# Designing a minibinder for RimM

The target is ribosome maturation factor RimM from Bacteroidales.

Target sequence: MIKPQEVIKIGKVTKTHGVSGELSCIFINDIFGDDDAPYLVADIDGIFVPFFIEEYRFKSDVTALIKFEDIDDTDSAKLLLGRELYFPVKYITDSEPLNYGEGILGYKIYSAEKLIGTIEGVDDSTANVLFSVITESGEELLIPAVDDFVETIDDEKKEILMNLPEGLLDI

Starting binder: RPVSEEERRRVLEEAERYREEMGMSRNLAALRELLETAPDEEDLARARRAFEIFVEARERRRRR

This is the structural model for those sequences.
Amino acid sequence: MIKPQEVIKIGKVTKTHGVSGELSCIFINDIFGDDDAPYLVADIDGIFVPFFIEEYRFKSDVTALIKFEDIDDTDSAKLLLGRELYFPVKYITDSEPLNYGEGILGYKIYSAEKLIGTIEGVDDSTANVLFSVITESGEELLIPAVDDFVETIDDEKKEILMNLPEGLLDI
Amino acid sequence: RPVSEEERRRVLEEAERYREEMGMSRNLAALRELLETAPDEEDLARARRAFEIFVEARERRRRR
């Protein structure tokens, strides 16, 4: 059995991509990317299940397309949809892994050339990962952290350009 | 509670039959290791559940 102390949360599967089993994933830290592991671990109904990585590519600093071994079509991929992903700590080369709050916190979100706010937290209590974004007026907006909404991430400026539907901003 | 060696053997034999049907997979090998190394009955049951989840995912693929 894989135990909680053997893994660290790194993100979540957000949607299927294409017809060959690729999964779009969003990350809450930079552990995956700074270190390589042969597999990631999914939390499926409270059970840690290993899935070996066939290949992957980052689409941005916080999103990637991952193809797992044995997950070869959309139906198989749906089993992972919405599942939390974990990284096995034994493959971390630095014993001080970046925590959840240092990966994307403090980044500014822009949509339609307008500053929406600053990311102050990531809410992964549901199947949908949400950015907690604090506006200049101090209001909190919960913005879906989904790949379809992310156009660019600029790590040097700490800015994310998102393509948000207008109705989302009225929440 | 400690694992019955007869139950562990039975679960491992089921996993080996599935491996023979599906061929070699690193995912199956990792799941088999979880079954083999479970220290008590509760951990064995969780490892068996993890194995069943993986098998279900692959069977969905074959049905479609």
């Amino acid at each position: 059995m894989i135990k909680p102390q053997e893994v660290i949360k790194i993100g979540k599967v957000t949607k299927t991509h294409g017809v060959s089993g690729e999964l779009s994933c969003i990350f809450i830290n930079d552990i995956f990317g700074d270190d390589d592991a042969p597999y990631l671990v999914a939390d499926i109904d409270g059970i840690f299940v290993p899935f070996f990585i066939e290949e992957y590519r980052f689409k941005s600093d916080v999103t990637a397309l991952i193809k797992f071994e044995d997950i070869d079509d959309t139906d198989s991929a749906k089993l992972l949809l919405g599942r939390e992903l974990y990284f096995p700590v034994k493959y971390i080369t630095d014993s001080e892994p970046l925590n959840y709050g240092e990966g994307i916190l403090g980044y500014k979100i822009y949509s339609a050339e307008k500053l929406i706010g600053t990311i102050e937290g990531v809410d992964d209590s549901t199947a949908n990962v949400l950015f907690s974004v604090i506006t200049e007026s101090g209001e909190e907006l919960l913005i879906p952290a989904v790949d379809d909404f992310v156009e660019t991430i600029d790590d040097e400026k700490k800015e994310i350009l998102m393509n948000l539907p207008e109705g989302l901003l009225d929440i | 509670r400690p694992v019955s060696e007869e139950e562990r053997r039975r679960v491992l034999e089921e996993a080996e039959r599935y491996r023979e049907e599906m061929g070699m997979s690193r995912n199956l090998a990792a799941l088999r290791e979880l079954l083999e190394t479970a220290p008590d009955e509760e951990d064995l049951a969780r490892a068996r559940r993890a194995f069943e989840i993986f098998v279900e995912a692959r069977e969905r693929r074959r049905r479609r």

All structures and outcomes here are computed predictions, with no affinity measured.

## Helix 3 and the target's Leu79

The first variant is Ile53Trp/Phe54Glu, and the modelled interface deteriorates sharply. In the starting binder, these helix 3 residues lie against the target's Leu79 and Asp70, respectively. The variant cannot be docked with confidence. Tryptophan may be too bulky and glutamate may repel Asp70, but the effects cannot be separated.

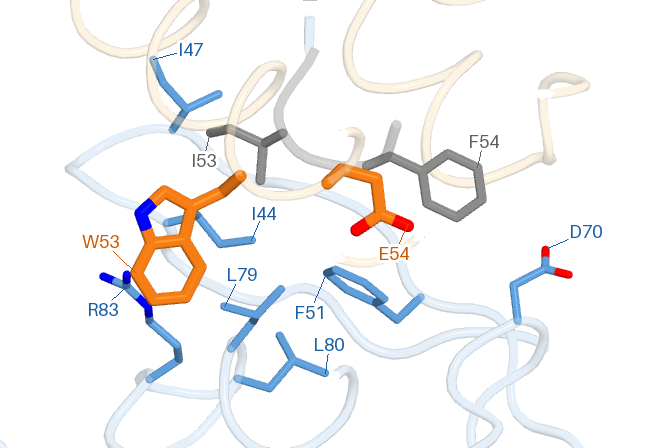
Ile53Trp/Phe54Glu near target Leu79 and Asp70, with old side chains gray, new ones orange and target residues blue. The close-ups each come from a single predicted structure, whose polar contacts are dashed; the description keeps to bonds found in a majority of the models.

With Ala47Ser/Ala57Leu, the modelled interface improves greatly. Binder position 47, previously without a steady contact, now hydrogen-bonds to the backbone of target Met1. Ala57 touched target Leu79 and made a backbone hydrogen bond to Ser76; leucine gives up that bond but spans Leu79 and Phe51, plausibly burying more nonpolar surface. The binder's Arg26 and Leu31 also gain contacts. Either mutation could be responsible, and both carry forward in what is now the current lead.

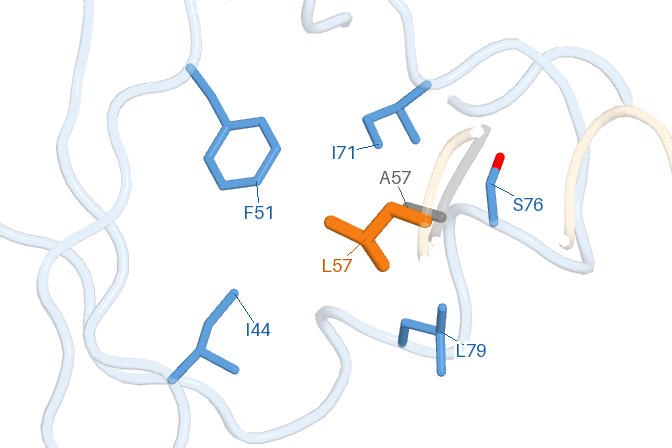
Ala57Leu beside target Phe51, Ser76 and Leu79.

Phe54Arg/Leu57Asp makes the modelled interface deteriorate severely, leaving no reliable pose. The lead's Phe54 rests against target Asp70, and its Leu57 against Phe51 and Leu79. Arginine might complement Asp70, but aspartate is probably costly on a hydrophobic patch, where nothing compensates for burying its charge.

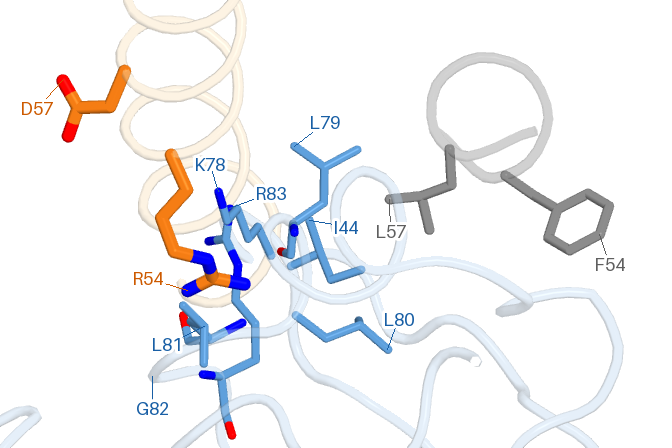
Phe54Arg/Leu57Asp laid onto the earlier design's pose, with target Ile44 and Leu79 among the residues drawn.

Ser47Phe/Ile53Tyr also brings a steep deterioration, and the placement of the binder becomes uncertain. Phenylalanine lacks the hydroxyl that Ser47 can offer to the target's Met1 backbone. In the current lead, Ile53 nestles among target Ile44, Ile47 and Val49, where tyrosine may be too large.

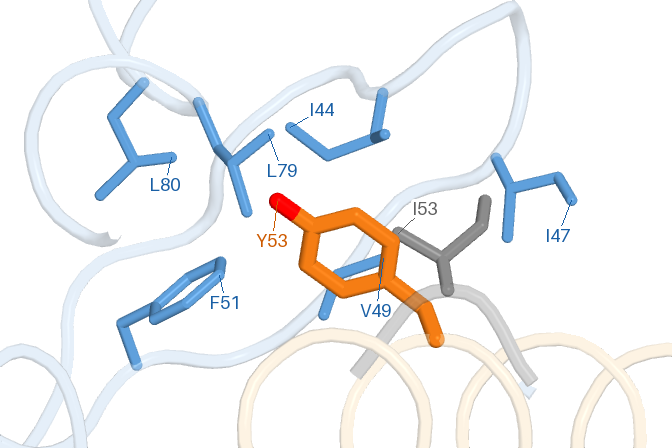
Ile53Tyr among target Ile44, Ile47, Val49 and Phe51.

## Around the target's Pro50 and N-terminus

For Ala30Asp/Arg49Lys, the modelled interface deteriorates heavily and no dependable complex emerges. The binder's Ala30, on helix 2, only grazes target Pro50 and Phe52, while Arg49 on helix 3 leans on Ile47. Lysine preserves the charge, so the likelier culprit is an aspartate pressed toward nonpolar rings.

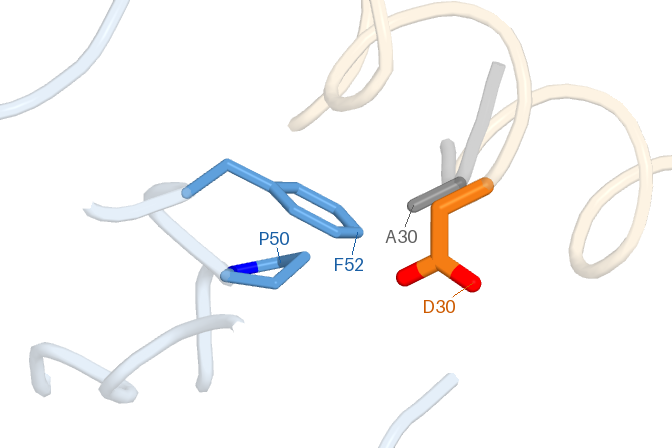
Ala30Asp facing target Pro50 and Phe52.

The modelled interface deteriorates with Leu31Asn/Asp43Tyr, though less drastically. Binder Leu31 covers target Pro50, whereas the polar asparagine merely brushes Val49 and Pro50. On helix 3, Tyr43 still touches target Met1, reaches Ile47 and moves its hydrogen bond from the backbone of Met1 to that of Ile2. The binder shifts, gaining some contacts but losing others through Arg26, Asn27 and Arg46, so the exchange appears unfavorable.

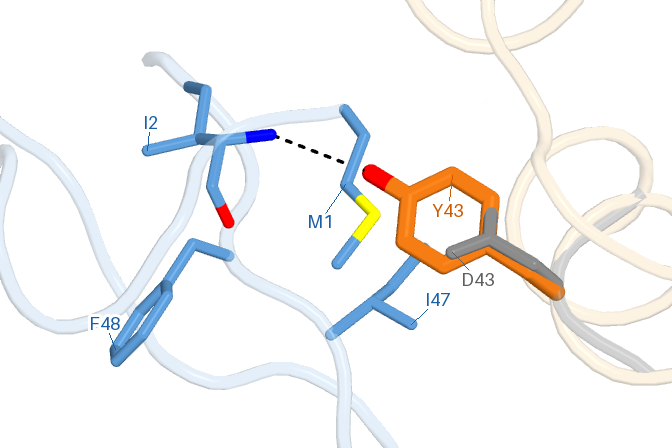
Asp43Tyr near target Met1, Ile2 and Ile47, with the old binder laid onto the new pose.

Leu34Met/Glu56Asp leaves the modelled interface essentially unchanged. On helix 2, methionine covers target Met1 and Ile2 as leucine did, consistent with their similar size and hydrophobicity. Binder Glu56 hardly reaches target Leu79, so shortening it sacrifices little. Neither mutation is retained.

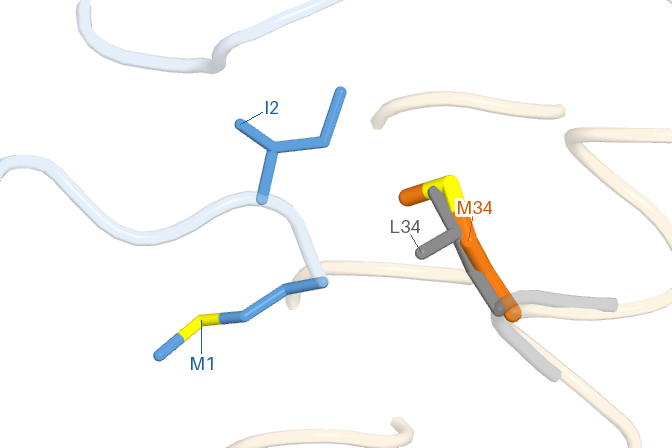
Leu34Met against target Met1 and Ile2.

## The hydrophobic patch around the target's Ile44

Under Arg19Val/Ile53Phe, the modelled interface deteriorates. Binder position 19, on helix 1, has no steady target contact with either side chain. Phe53 keeps target Ile44 but trades Ile47 and Val49 for Phe51, Leu79 and Leu80, while binder Asp43 loses its hydrogen bond to Met1. The ring may fit poorly enough to disturb the seating of helix 3.

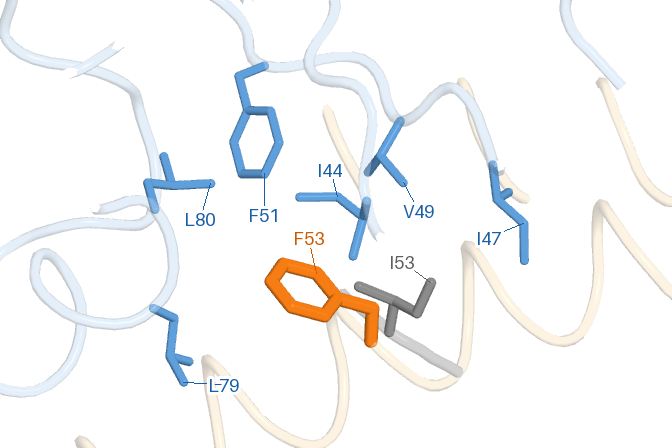
Ile53Phe amid target Ile44, Ile47, Val49, Phe51, Leu79 and Leu80.

Leu34Met/Ile53Trp produces a much larger deterioration. Binder Met34 now touches only target Met1, and Trp53 leaves Ile47 and Val49 to lie on Ile44, Phe51 and Leu79. The binder's Leu57 parts from target Phe51, and its Asp43 again loses the hydrogen bond. Because Leu34Met was tolerated earlier, crowding by tryptophan is the more probable cause.

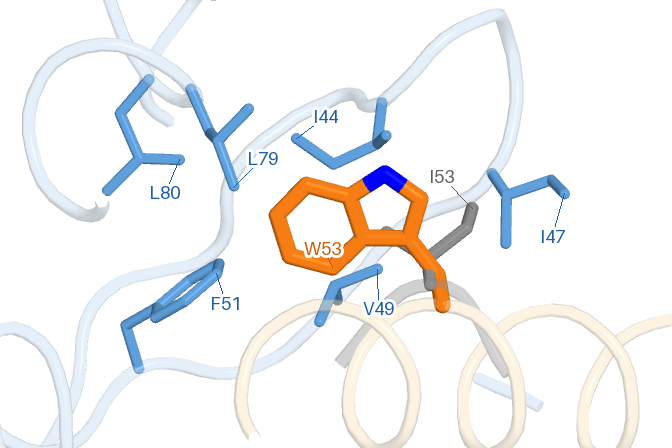
Ile53Trp surrounded by target Ile44, Ile47, Val49, Phe51 and Leu79.

## Helix 2 and the target's strand edge

Arg26Phe/Ile53Val causes the modelled interface to deteriorate sharply, with no trustworthy binding mode. The lead's Arg26 lies on target Phe52, hydrogen-bonds to the backbone of target Ile53 and forms both a salt bridge and a backbone hydrogen bond with Glu69. A phenyl ring cannot supply the side chain's polar interactions. Valine at binder position 53 may also underfill the space by target Ile44, Ile47 and Val49.

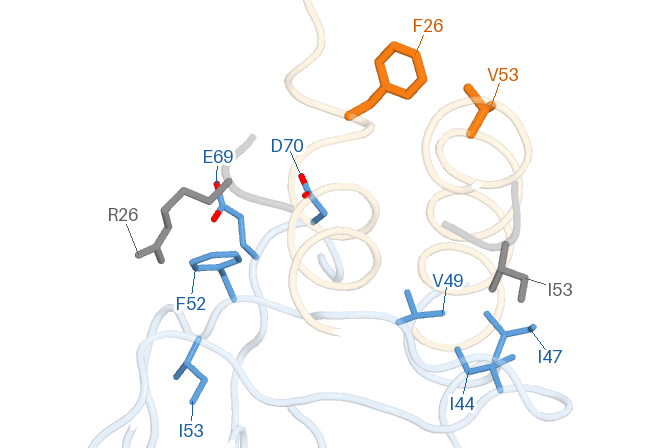
Arg26Phe/Ile53Val laid onto the earlier design's pose, near target Phe52, Glu69, Ile44 and Val49.

With Asn27Val/Ala50Met, the deterioration is again severe and the binder's position is unresolved. Binder Asn27 sits on target Phe51 and Phe52, hydrogen-bonding to Asp70 and to the backbones of Phe52 and Glu69. Valine has no amide to maintain that network. On helix 3, Ala50 skims target Ile47, Phe48 and Val49, perhaps leaving too little room for methionine.

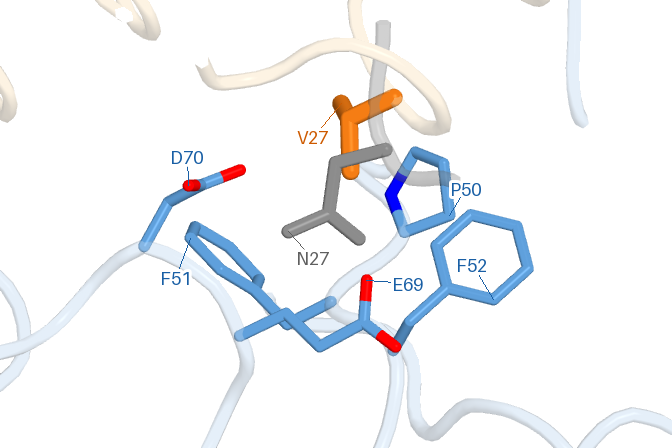
Asn27Val beside target Phe51, Phe52, Glu69 and Asp70.

## The end of helix 3 and the target's acidic loop

Arg46Met/Arg61Glu has no appreciable effect on the modelled interface. Binder Met46 keeps the arginine's contact with target Met1 and adds Ile47. Arg61 lies along target Asp72 and Asp73, forming a salt bridge with Asp72. Glutamate puts a like charge near both, but hydrogen-bonds to Ser76 and the Asp72 backbone. Gains may offset losses, or the salt bridge may be worth little. The current lead stays.

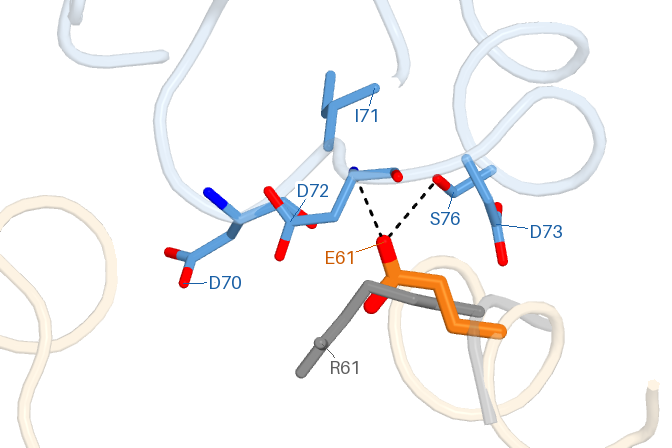
Arg61Glu near target Asp72, Asp73 and Ser76.

The modelled interface improves with Arg19Ile/Arg61Ala. Binder position 19 still makes no steady target contact. Ala61 abandons target Asp72 and Asp73 and rests on Ser76, while binder Ser25 gains a contact with Glu69. Exposed salt bridges often contribute little, and a small helix-favoring residue may sit more easily here, but the contacts do not fully explain the gain or assign it to one mutation. Both enter the current lead.

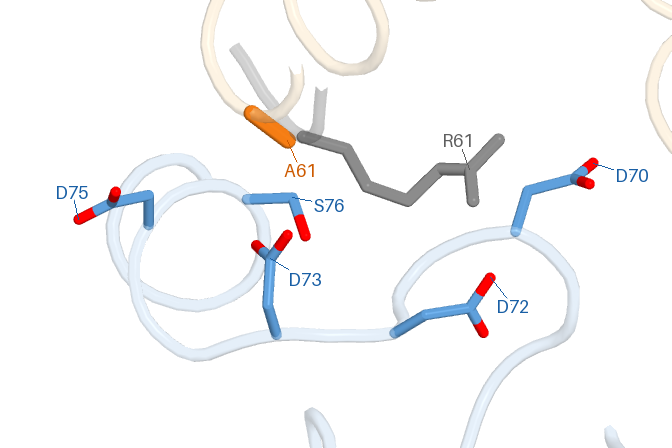
Arg61Ala with target Asp72, Asp73 and Ser76.

## The target's Ile47–Pro50 stretch and the binder's periphery

Leu31Ala/Leu34Met makes the modelled interface deteriorate. Binder Ala31 no longer reaches target Pro50. Met34 moves from Ile2 to Pro50, keeping Met1 and forming a backbone hydrogen bond with it. Despite other new contacts, the binder's Ser25, Arg26 and Asn27 each lose some packing. The earlier tolerance of Met34 points toward the missing leucine at 31.

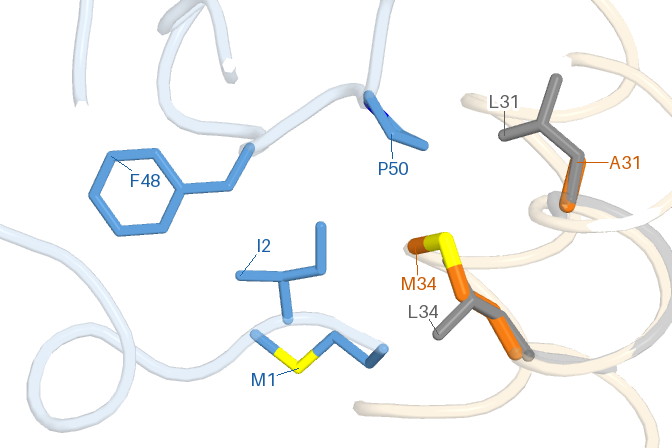
Leu31Ala/Leu34Met near target Met1, Ile2 and Pro50.

For Glu36Arg/Glu56Asp, the modelled interface holds level, and the current lead is kept. Binder position 36, on helix 2, has no steady contact with either charge, and Asp56 gives up only a glancing touch of target Leu79. Both positions seem peripheral.

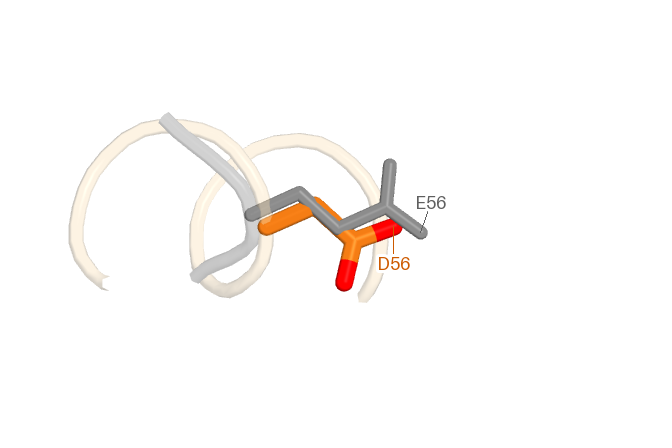
Glu56Asp, with no target residue close enough to be drawn.

Met24Asn/Ala50Met brings a large deterioration. Binder position 24, in the loop before helix 2, stays clear of the target. Met50 presses on target Ile47 and Val49, and binder Arg49 gains a salt bridge to Asp45. However, helix 2 loses contacts with target Phe51, Phe52 and Met1. Methionine may act as a wedge, which fits the earlier Ala50Met variant, although an effect of Asn24 on the binder's fold remains possible.

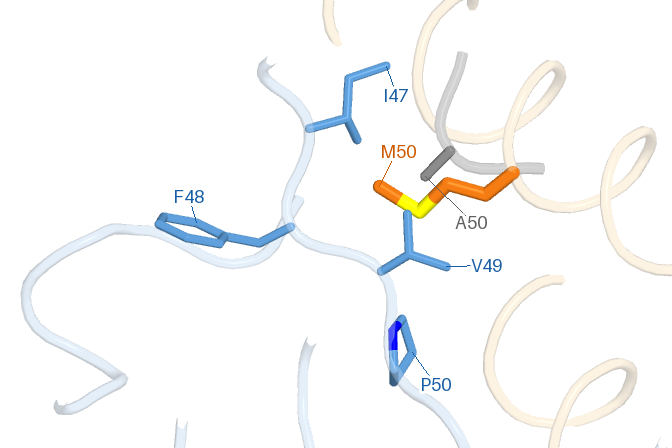
Ala50Met against target Ile47, Phe48, Val49 and Pro50.

With Leu31Ala/Arg46Lys, the modelled interface deteriorates. Binder Ala31 again leaves target Pro50. Lys46 still touches target Met1 and Ile47, but lacks the hydrogen bond that Arg46 makes to the Gly46 backbone in the current lead. Binder Asp43 exchanges its hydrogen bond to Met1 for a salt bridge with Lys3. Every variant replacing Leu31 fares worse, which implicates that residue without isolating it.

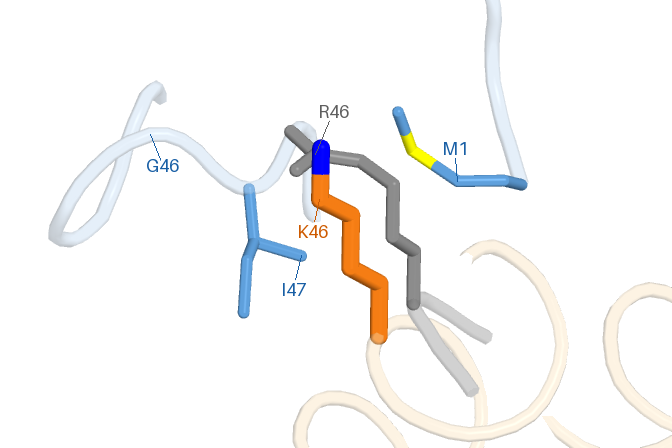
Arg46Lys beside target Met1, Gly46 and Ile47.

## What RimM asks of a binder

The best design carries Arg19Ile/Ala47Ser/Ala57Leu/Arg61Ala. Its modelled interface is confidently predicted and greatly improved over the start.

Final binder: RPVSEEERRRVLEEAERYIEEMGMSRNLAALRELLETAPDEEDLARSRRAFEIFVELRERARRR

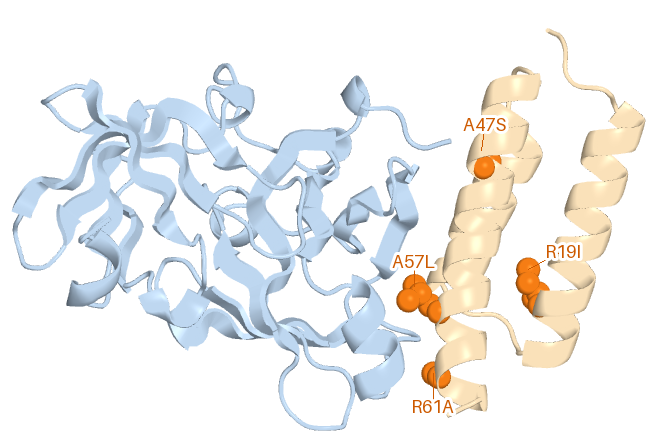
The final complex, with the target pale blue, the binder pale orange and side chains that differ from the start as orange spheres.

The predictions favor a hydrophobic core of well-fitting aliphatic side chains. Binder Ile53 meets target Ile44, Ile47 and Val49, Leu57 covers Phe51 and Leu79, and Leu31 covers Pro50. Binder Phe54 adds an aromatic contact with target Phe51 and Asp70, while position 34 appears to accept leucine or methionine against Met1 and Ile2.

Around that core, they favor precise polar partners. The binder's Arg26 and Asn27 engage the target's Phe52–Ile53 backbone and acidic Glu69 and Asp70, supported by Ser25 and Arg58. Binder Asp43 and Ser47 hydrogen-bond to the target's Met1 backbone. Alanine suits the close approaches at binder positions 30 and 50, and serves at 61 without a salt bridge.

Since all mutations came in pairs, the cautions are inferences. The models argue against aromatic rings at binder position 53, extra bulk at 47 or 50, aspartate at 30 or 57, a smaller residue at 31, and nonpolar replacements at 26 or 27.